Antibody Fv variants against phosphohistidine phosphatase SixA

The target is phosphohistidine phosphatase SixA from Gammaproteobacteria: MRIYIMRHGEAENFAPSDAERPLTQRGRSQSAQIATQLHERLNQQPIDWVWVSPYLRAQQTWQTLADVLSEPKQISTVADITPYGEAEEVAAYLKAAIDVERPESVLLVSHLPLVGYLTAELDPSIQPPMFRTSAIAALEYNPETGRAEFLWQDVPQ

The starting antibody Fv, numbered sequentially along each chain, is: VH: QVQLVQSGAEVKKPGASVKVSCKASGYAFIISHIHWVRQAPGQGLEWMGRIKVLFDKTKYAPRLQDRVTMTRDTSTSTVYMELSSLRSEDTAVYYCARSTFIDPGLDYWGQGTTVTVSS VL: DVVMTQSPLSLPVTLGQPASISCKSSQSLLIFKSYLFLNWFQQRPGQSPRRLIYEASKRASGVPDRFSGSGSGTDFTLKISRVEAEDVGVYYCMQNLQLPYTFGQGTRLEIK

Co-folded model of the target and the binder:
Amino acid sequence: MRIYIMRHGEAENFAPSDAERPLTQRGRSQSAQIATQLHERLNQQPIDWVWVSPYLRAQQTWQTLADVLSEPKQISTVADITPYGEAEEVAAYLKAAIDVERPESVLLVSHLPLVGYLTAELDPSIQPPMFRTSAIAALEYNPETGRAEFLWQDVPQ
Amino acid sequence: QVQLVQSGAEVKKPGASVKVSCKASGYAFIISHIHWVRQAPGQGLEWMGRIKVLFDKTKYAPRLQDRVTMTRDTSTSTVYMELSSLRSEDTAVYYCARSTFIDPGLDYWGQGTTVTVSS
Amino acid sequence: DVVMTQSPLSLPVTLGQPASISCKSSQSLLIFKSYLFLNWFQQRPGQSPRRLIYEASKRASGVPDRFSGSGSGTDFTLKISRVEAEDVGVYYCMQNLQLPYTFGQGTRLEIK
């Protein structure tokens, strides 16, 4: 099954708090570009689970993707995938949830540094990849072995 | 069918300790968080603490942290709560309740364990 | 600690009539403009608590649609559109924004 890990789009530098920094227009445009590419790779099929950080920039990134992607089976706001989330914990919880419910695909919309460390935690054969804003990585996860393999990363132009 | 099944009622003297068990079934125990909540007779609900089962990480209510210990046994899918230096005001029904990584609320509760502390 | 205050503490209701319970928090439970850390529980006589509502307004699985939650920030309401005999018990709100989780004092619902 497929795991997609996406960093939120470019966000404004100033807001009442870090968690409330909204996307820039460029962040929205780049996220829409990535959404179009992802929709094509999916052959227009929906993603089963979407997990989104509660931070405004992640929520707005998902809203931009949702305008392009088919409706997912489940969308959840997940408090532990903020920038301060621990990759080892997130990976363990994600694997266990997949092993029980067997979704065909999962998308996480999250932040640096977590997205890089989470990718390497899932596939220990690689170093944490760098994520530009709106970048998305794909891994193939095998619930029978508990192992994932990094496949590709898309970045906006 | 998520179930949390607790150990039976206990009668203790002041100064003793009590250890209550909570056995989980019907879901992936290892990834859950187990909370303990108590209710004195005729009173409301008081949160005591939580254990993150996967990493054996605990957090306790500041008022109880010197007397409460929570542990888990992954081989039996069981969490334990131990309360030491018991006082008469510790007489209560003790509940375990589950939260998950996705849902931090208390979605399933055990049946409760009555602990009576009397001279 | 976040203080949760319920009113009324005692709520006698005629069978088939609506009921409304208020819960106020000492600080906002709305975080990140998108997440409400408020839950409602029902405790029937002699039973453990049962979750009715999470995220202020979402019904838990198996909860009848006569139960509804509303509110935001610091002010929240649980409504029962038509009270049935099985609704007798104590209702608690709870915040899960931060540890320790804290509960309201409880509202005892009784049939007149």

All structures and outcomes here are computed predictions, and none has been measured in an experiment.

The heavy-chain Ile102 to Pro variant is predicted to bind the target far less tightly than the starting design. Ile102, in CDR-H3, lies against Trp51 and Val78 on the target's strands. With proline there, the binder can no longer be placed reliably on the target. Proline has less hydrophobic reach and restricts the backbone, and either property could explain the loss. The starting design remains the incumbent, the best design so far and the basis for the next variant.

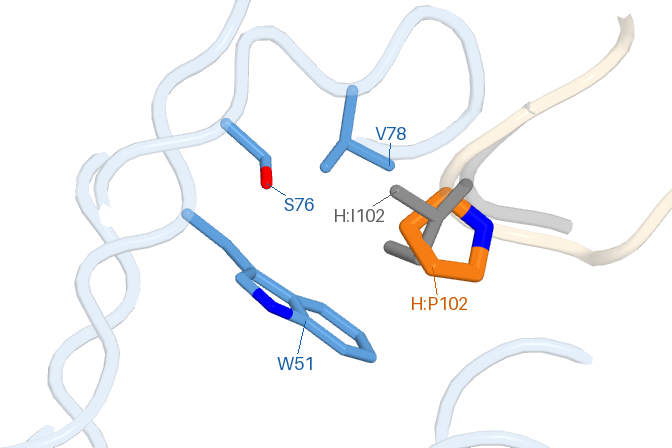
Heavy-chain Ile102 to Pro, with the old side chain in gray, the new one in orange, and target Trp51, Ser76 and Val78 in blue. Dashes in these pictures mark polar contacts in a single prediction; only those that persist from model to model count as bonds in the text.

When heavy-chain Leu54 is changed to Tyr, predicted binding is roughly preserved. The leucine, in CDR-H2, touches Ala92 and Tyr93 on a target helix, whereas the tyrosine keeps only Ala92. Its ring may supply enough nonpolar surface there to offset the lost contact. The edit is not carried forward.

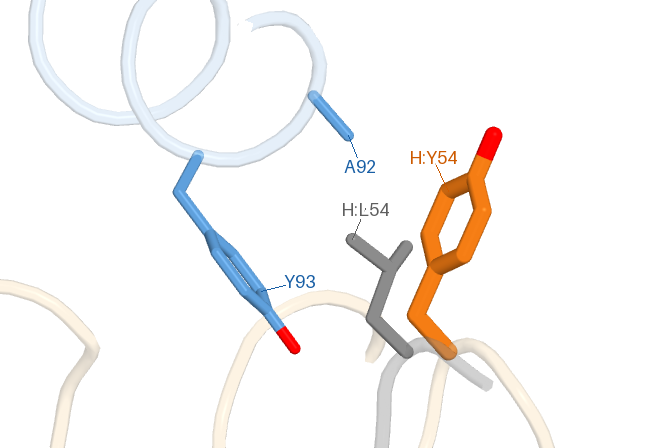
Heavy-chain Leu54 to Tyr beside target Ala92 and Tyr93.

Light-chain Phe32 to Gly registers as far tighter than the incumbent in the predictions. The CDR-L1 phenylalanine rests on target Ala19, Pro54 and Tyr55, while glycine only grazes target Ala19, Glu20, Pro54 and Leu56. Its neighbors gain contacts, however: light-chain Ile31 now meets target Pro54 and Tyr55, and light-chain Lys33 reaches target Leu56. The ring may have been holding the rest of the loop away, and glycine's flexibility may also help the loop settle. This variant becomes the incumbent.

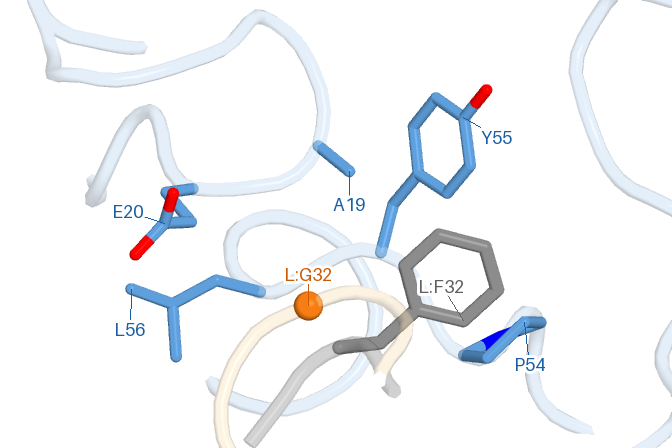
Light-chain Phe32 to Gly with target Ala19, Glu20, Pro54, Tyr55 and Leu56.

With heavy-chain Phe55 to Trp, the computed affinity falls. Phe55, in CDR-H2, contacts target Glu89, Ala92 and Tyr93, and tryptophan keeps these while adding target Glu88. Elsewhere, heavy-chain Lys57 loses its salt bridge to target Glu89, and light-chain Lys33 stops packing against target Glu20. The larger ring may shift the binder enough to cost more than it gains locally. The incumbent is unchanged.

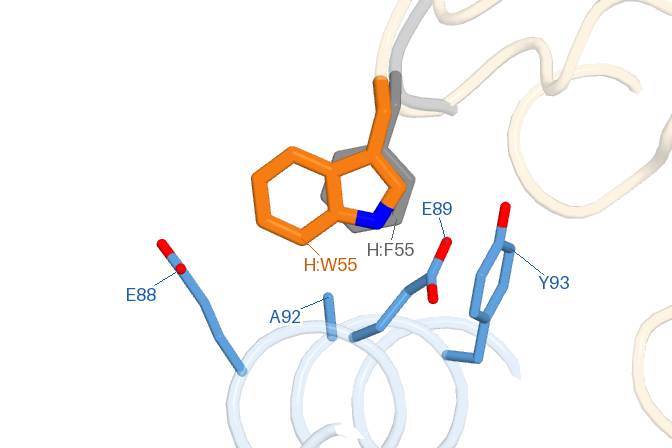
Heavy-chain Phe55 to Trp near target Glu88, Glu89, Ala92 and Tyr93.

Light-chain Lys33 to Leu seems to matter little for modelled binding. The CDR-L1 lysine lies against target Glu20 and Leu56 and forms a salt bridge with the glutamate. Leucine retains only the Leu56 contact. The charge pair therefore appears dispensable, as is common when the cost of removing water from two charges offsets their attraction. The incumbent keeps its lysine.

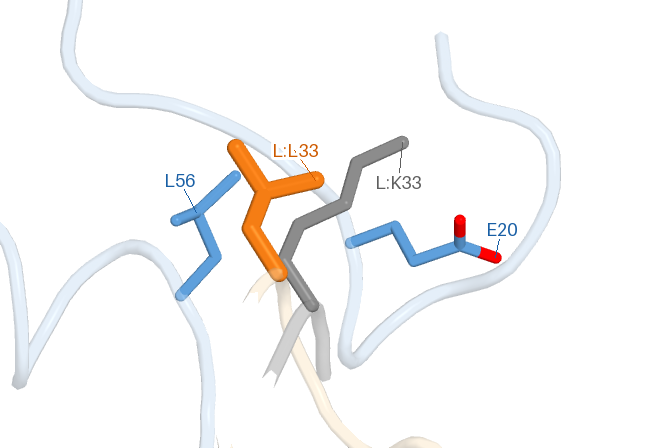
Light-chain Lys33 to Leu alongside target Glu20 and Leu56.

The light-chain Ile31 to Phe variant is expected to bind about as tightly as the incumbent. Both side chains at this CDR-L1 position cover target Pro54 and Tyr55. Phenylalanine also reaches target Ala19, and heavy-chain Phe101 picks up target Ile81. The added contacts bring no clear benefit, which suggests that isoleucine already covers the useful part of this patch. The edit is set aside.

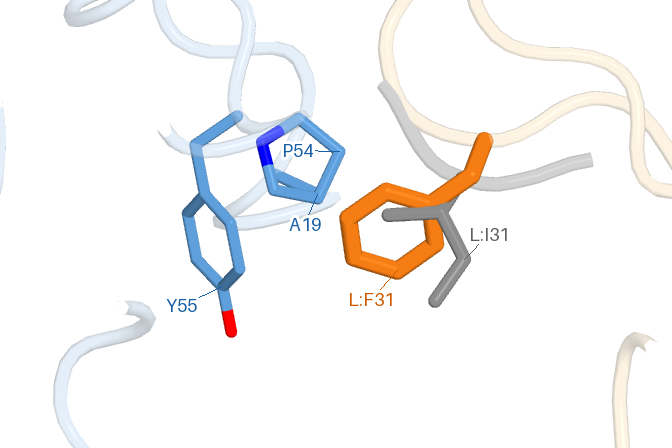
Light-chain Ile31 to Phe with target Ala19, Pro54 and Tyr55.

Under the combination of heavy-chain Leu54 to Met, light-chain Lys33 to Ile and light-chain Phe37 to Met, computed binding is essentially preserved. Heavy-chain Met54 touches target Ala92 and Tyr93 as leucine does, in keeping with their similar size and hydrophobicity. Light-chain Ile33 holds target Leu56 but gives up the packing and salt bridge with target Glu20. Light-chain Met37, in CDR-L1, loses the phenylalanine's contact with target Ala79, and heavy-chain Ala28 parts from target Val100. These losses may be minor or may be offset within the combination. None of the edits is kept.

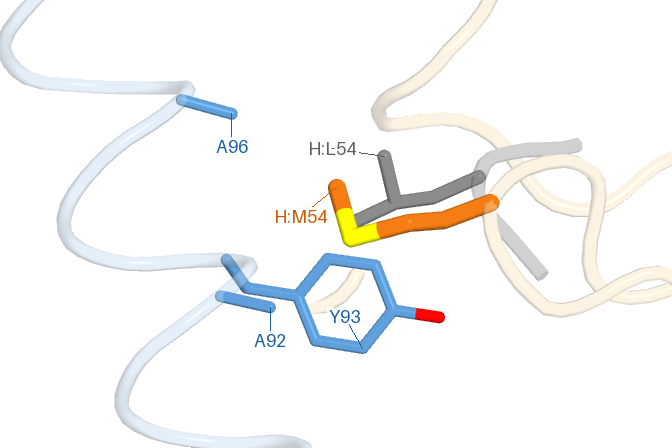
Heavy-chain Leu54 to Met beside target Ala92, Tyr93 and Ala96.

A variant with heavy-chain Ile31 to Glu, Leu54 to Tyr and Phe55 to Trp comes out far looser than the incumbent in the predictions. In the incumbent, heavy-chain Ile31 of CDR-H1 sits on target Ala96 and Ala97, and the other edited residues together cover target Glu89, Ala92 and Tyr93. The variant yields no dependable bound arrangement. A carboxylate facing alanines is plausibly costly, as are adjacent enlarged rings, and the tryptophan is unfavorable even alone. The size of the loss cannot be assigned to any one edit, and all are dropped.

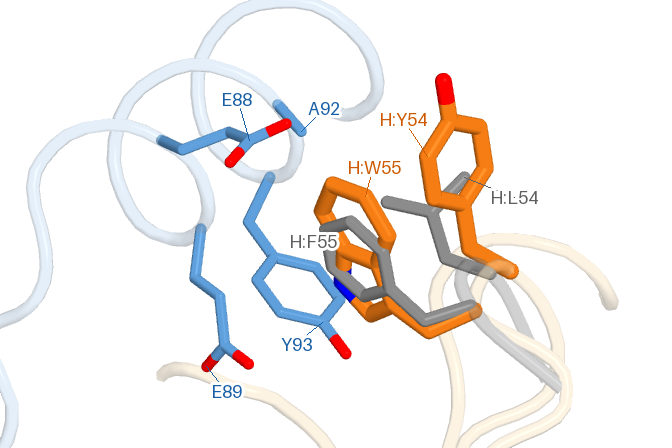
Heavy-chain Phe55 to Trp and Leu54 to Tyr, laid onto the earlier design's pose, with target Glu88, Glu89, Ala92 and Tyr93.

With heavy-chain Leu54 to Val, the predicted affinity falls. Valine keeps the contact with target Tyr93 but not with Ala92, and light-chain Lys33 loses its packing against target Glu20. Leucine, tyrosine and methionine all reach target Ala92, so the shorter, beta-branched valine may lack the length this position needs. Leucine stays.

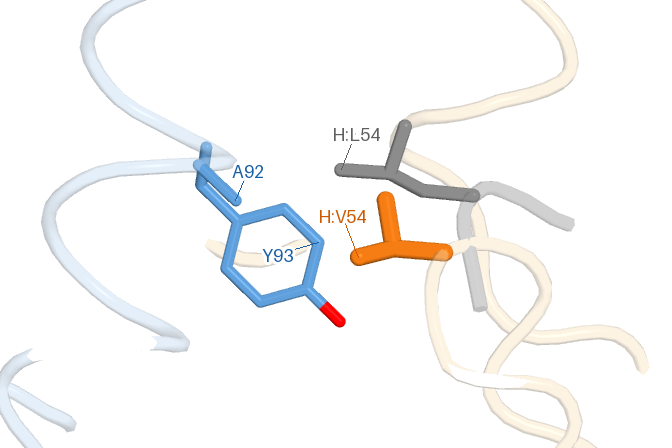
Heavy-chain Leu54 to Val near target Ala92 and Tyr93.

Heavy-chain Ile102 to Tyr appears to hurt modelled binding severely. Isoleucine's packing against target Trp51 and Val78 gives way to glancing contacts with target Thr77, Val78 and Glu101. In addition, heavy-chain Phe101 loses target Val90, and light-chain Phe37 loses target Ala79. Taken with the proline result, this suggests a site that suits the shape of isoleucine and accommodates neither a long aromatic side chain nor a short cyclic one. The incumbent stands.

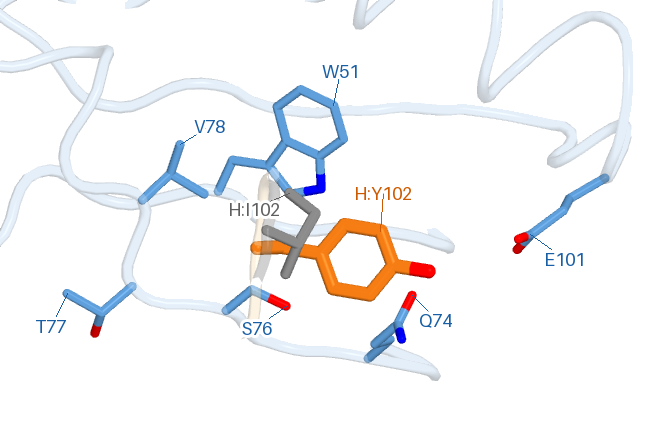
Heavy-chain Ile102 to Tyr with target Trp51, Thr77, Val78 and Glu101 among the surrounding residues.

The heavy-chain Phe55 to Leu variant is predicted to bind more tightly than the incumbent. Leucine stays against target Glu89 and Tyr93 and releases Ala92, while the adjacent heavy-chain Leu54 gains target Ala96. At position 55, leucine thus ranks above phenylalanine, and phenylalanine above tryptophan. Less bulk may let CDR-H2 fit the helix more closely. This variant becomes the incumbent and retains light-chain Gly32.

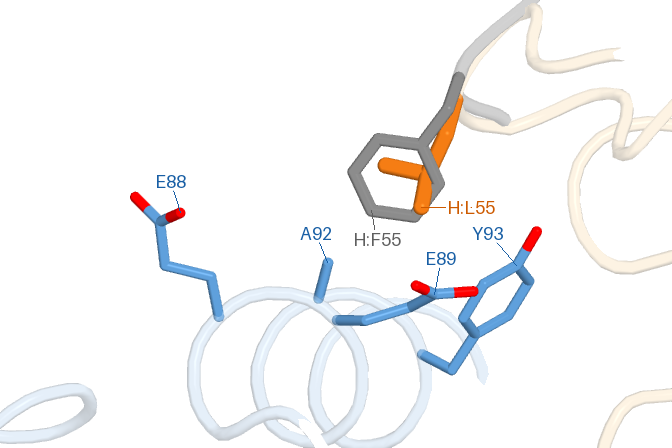
Heavy-chain Phe55 to Leu alongside target Glu88, Glu89, Ala92 and Tyr93.

When heavy-chain His33 to Met, Leu54 to Met and Phe101 to Leu are made together, predicted binding is greatly impaired. In the incumbent, all of these positions touch target Tyr93. Heavy-chain His33 does so from CDR-H1, Leu54 also meets target Ala92 and Ala96, and Phe101 of CDR-H3 also spans target Trp51, Val78, Asp80 and Val90. The variant's placement is too uncertain for new contacts to be read. Since methionine at position 54 is tolerated in an earlier combination, removal of one or both rings is the likelier cause, although no variant isolates either. The edits are discarded.

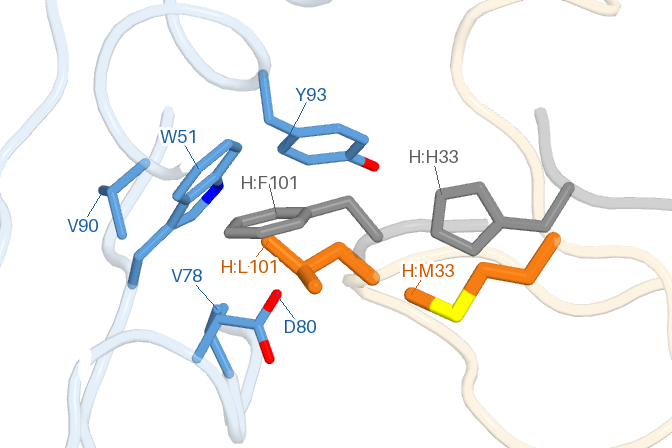
Heavy-chain Phe101 to Leu and His33 to Met with target Trp51, Val78, Asp80, Val90 and Tyr93.

Heavy-chain Leu54 to Trp is computed to be far looser than the incumbent. Tryptophan keeps target Ala92 and Tyr93 but loses Ala96, a change that hardly accounts for so large a drop. Tyrosine is tolerated here in the starting design, so an aromatic ring is not necessarily the problem. The indole may be too broad, or the position may have less room beside heavy-chain Leu55. The edit is not adopted.

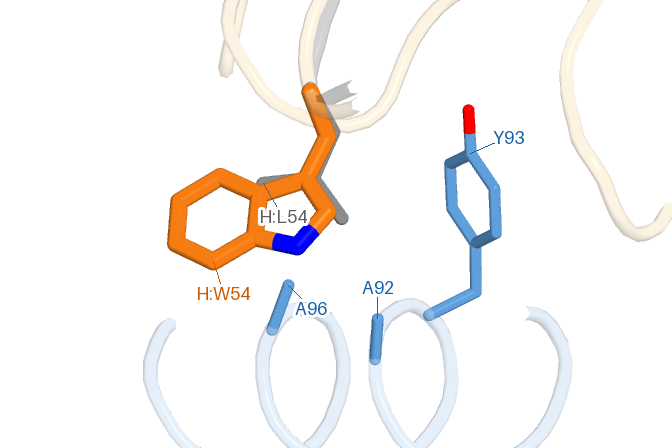
Heavy-chain Leu54 to Trp beside target Ala92, Tyr93 and Ala96.

With heavy-chain Ile31 to Leu, light-chain Ser34 to Asp and light-chain Leu36 to Phe, the expected affinity rises. In this incumbent heavy-chain Ile31 contacts only target Ala96, whereas leucine extends across Ala96, Ala97 and Val100. Neither light-chain position, both in CDR-L1, has a persistent target contact before or after. Better coverage of the nonpolar helix face is a plausible explanation, but the light-chain edits could act through loop shape, and the contributions cannot be separated. All three edits enter the new incumbent.

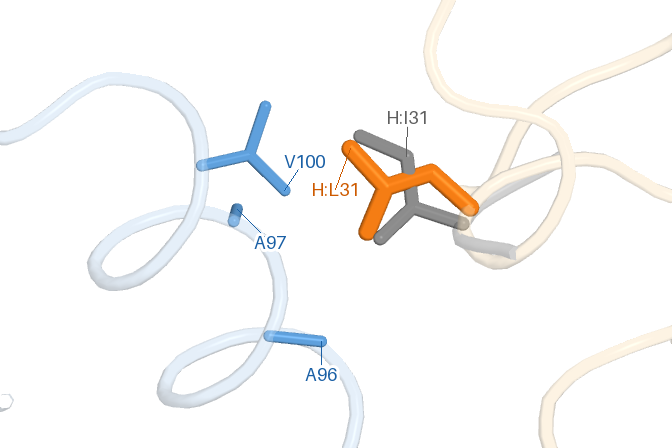
Heavy-chain Ile31 to Leu near target Ala96, Ala97 and Val100.

Light-chain Gly32 to His seems to hurt predicted binding. Where glycine brushes target Ala19, Glu20, Pro54 and Leu56, histidine settles against Leu56, so the contacts alone do not explain the decline. Both histidine and phenylalanine rank below glycine, which suggests that the loop benefits from minimal bulk or from backbone freedom at this point. Glycine is retained.

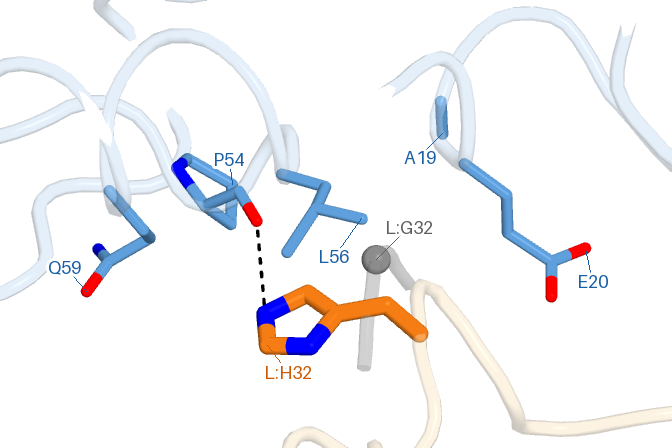
Light-chain Gly32 to His with target Ala19, Glu20, Pro54, Leu56 and Gln59.

The variant combining heavy-chain Ala28 to Ser, light-chain Ile31 to Tyr and light-chain Tyr35 to Lys is predicted to bind far less tightly than the incumbent. Heavy-chain Ser28, in CDR-H1, still touches target Val100. Light-chain Tyr31 keeps target Pro54 and Tyr55, adds Ala79 and Thr82, and forms a hydrogen bond to the Ala79 backbone. Light-chain Lys35, in CDR-L1, keeps target Thr77 but loses Pro54, and light-chain Phe37 loses target Ala79. The lost aromatic packing may outweigh the new hydrogen bond, though no edit in this set is tested alone. The incumbent is kept.

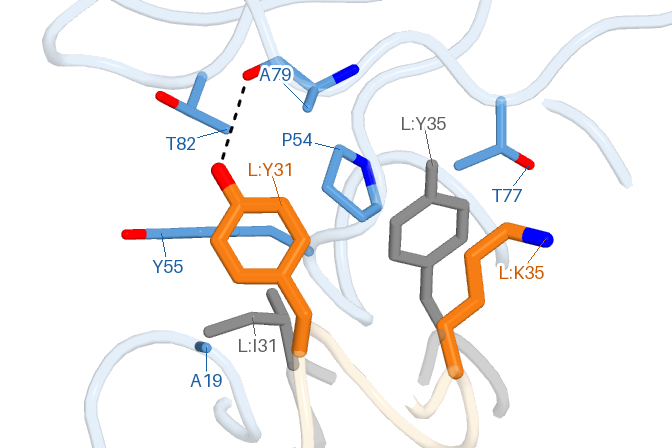
Light-chain Ile31 to Tyr and Tyr35 to Lys with target Ala19, Pro54, Tyr55, Thr77, Ala79 and Thr82.

The best design overall carries heavy-chain Ile31 to Leu and Phe55 to Leu, together with light-chain Phe32 to Gly, Ser34 to Asp and Leu36 to Phe. Its interface is modelled with confidence, and it is predicted to bind far more tightly than the starting design.

Its sequence is: VH: QVQLVQSGAEVKKPGASVKVSCKASGYAFILSHIHWVRQAPGQGLEWMGRIKVLLDKTKYAPRLQDRVTMTRDTSTSTVYMELSSLRSEDTAVYYCARSTFIDPGLDYWGQGTTVTVSS VL: DVVMTQSPLSLPVTLGQPASISCKSSQSLLIGKDYFFLNWFQQRPGQSPRRLIYEASKRASGVPDRFSGSGSGTDFTLKISRVEAEDVGVYYCMQNLQLPYTFGQGTRLEIK

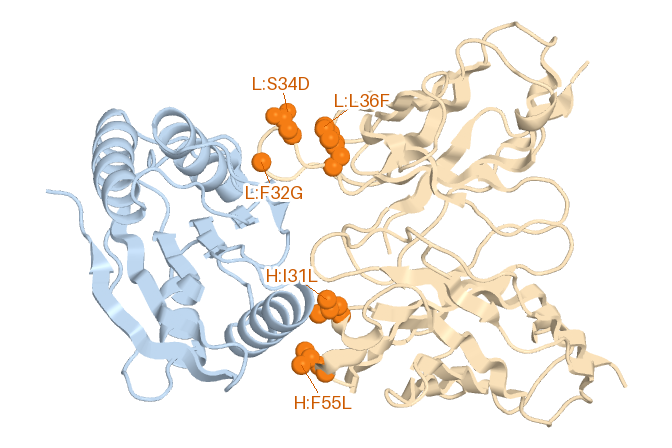
The whole final complex, with the target in pale blue, the binder in pale orange, and side chains that differ from the start as orange spheres.

The predictions favor a largely hydrophobic interface with closely matched side-chain sizes. In CDR-H3, heavy-chain Phe101 bridges target Trp51 and Val78 on the strands and Val90 and Tyr93 on the helix. Beside it, heavy-chain position 102 strongly favors isoleucine over proline or tyrosine. The rings of heavy-chain Phe101 and His33 appear worth keeping, although that evidence comes from a combined variant.

Along the target helix from Glu89 to Val100, the predictions favor medium-sized aliphatic side chains, with leucine at heavy-chain positions 54 and 55 and, less certainly, 31. Heavy-chain Ala28 touches target Val100, and heavy-chain Lys52 forms a salt bridge with target Glu89 whose contribution is untested. Tryptophan at heavy-chain 54 or 55 and valine at 54 are disfavored, and a negative charge at heavy-chain 31 is suspect.

On the light chain, the predictions favor glycine at position 32, with hydrophobic Ile31 against target Pro54 and Tyr55. Light-chain Tyr35 covers target Pro54 and Thr77, and light-chain Phe37 meets target Ala79. Light-chain position 33 packs against target Leu56 and does not appear to need a charge. Across both chains, the predictions argue against bulky side chains that add a local contact at the expense of contacts made by other residues.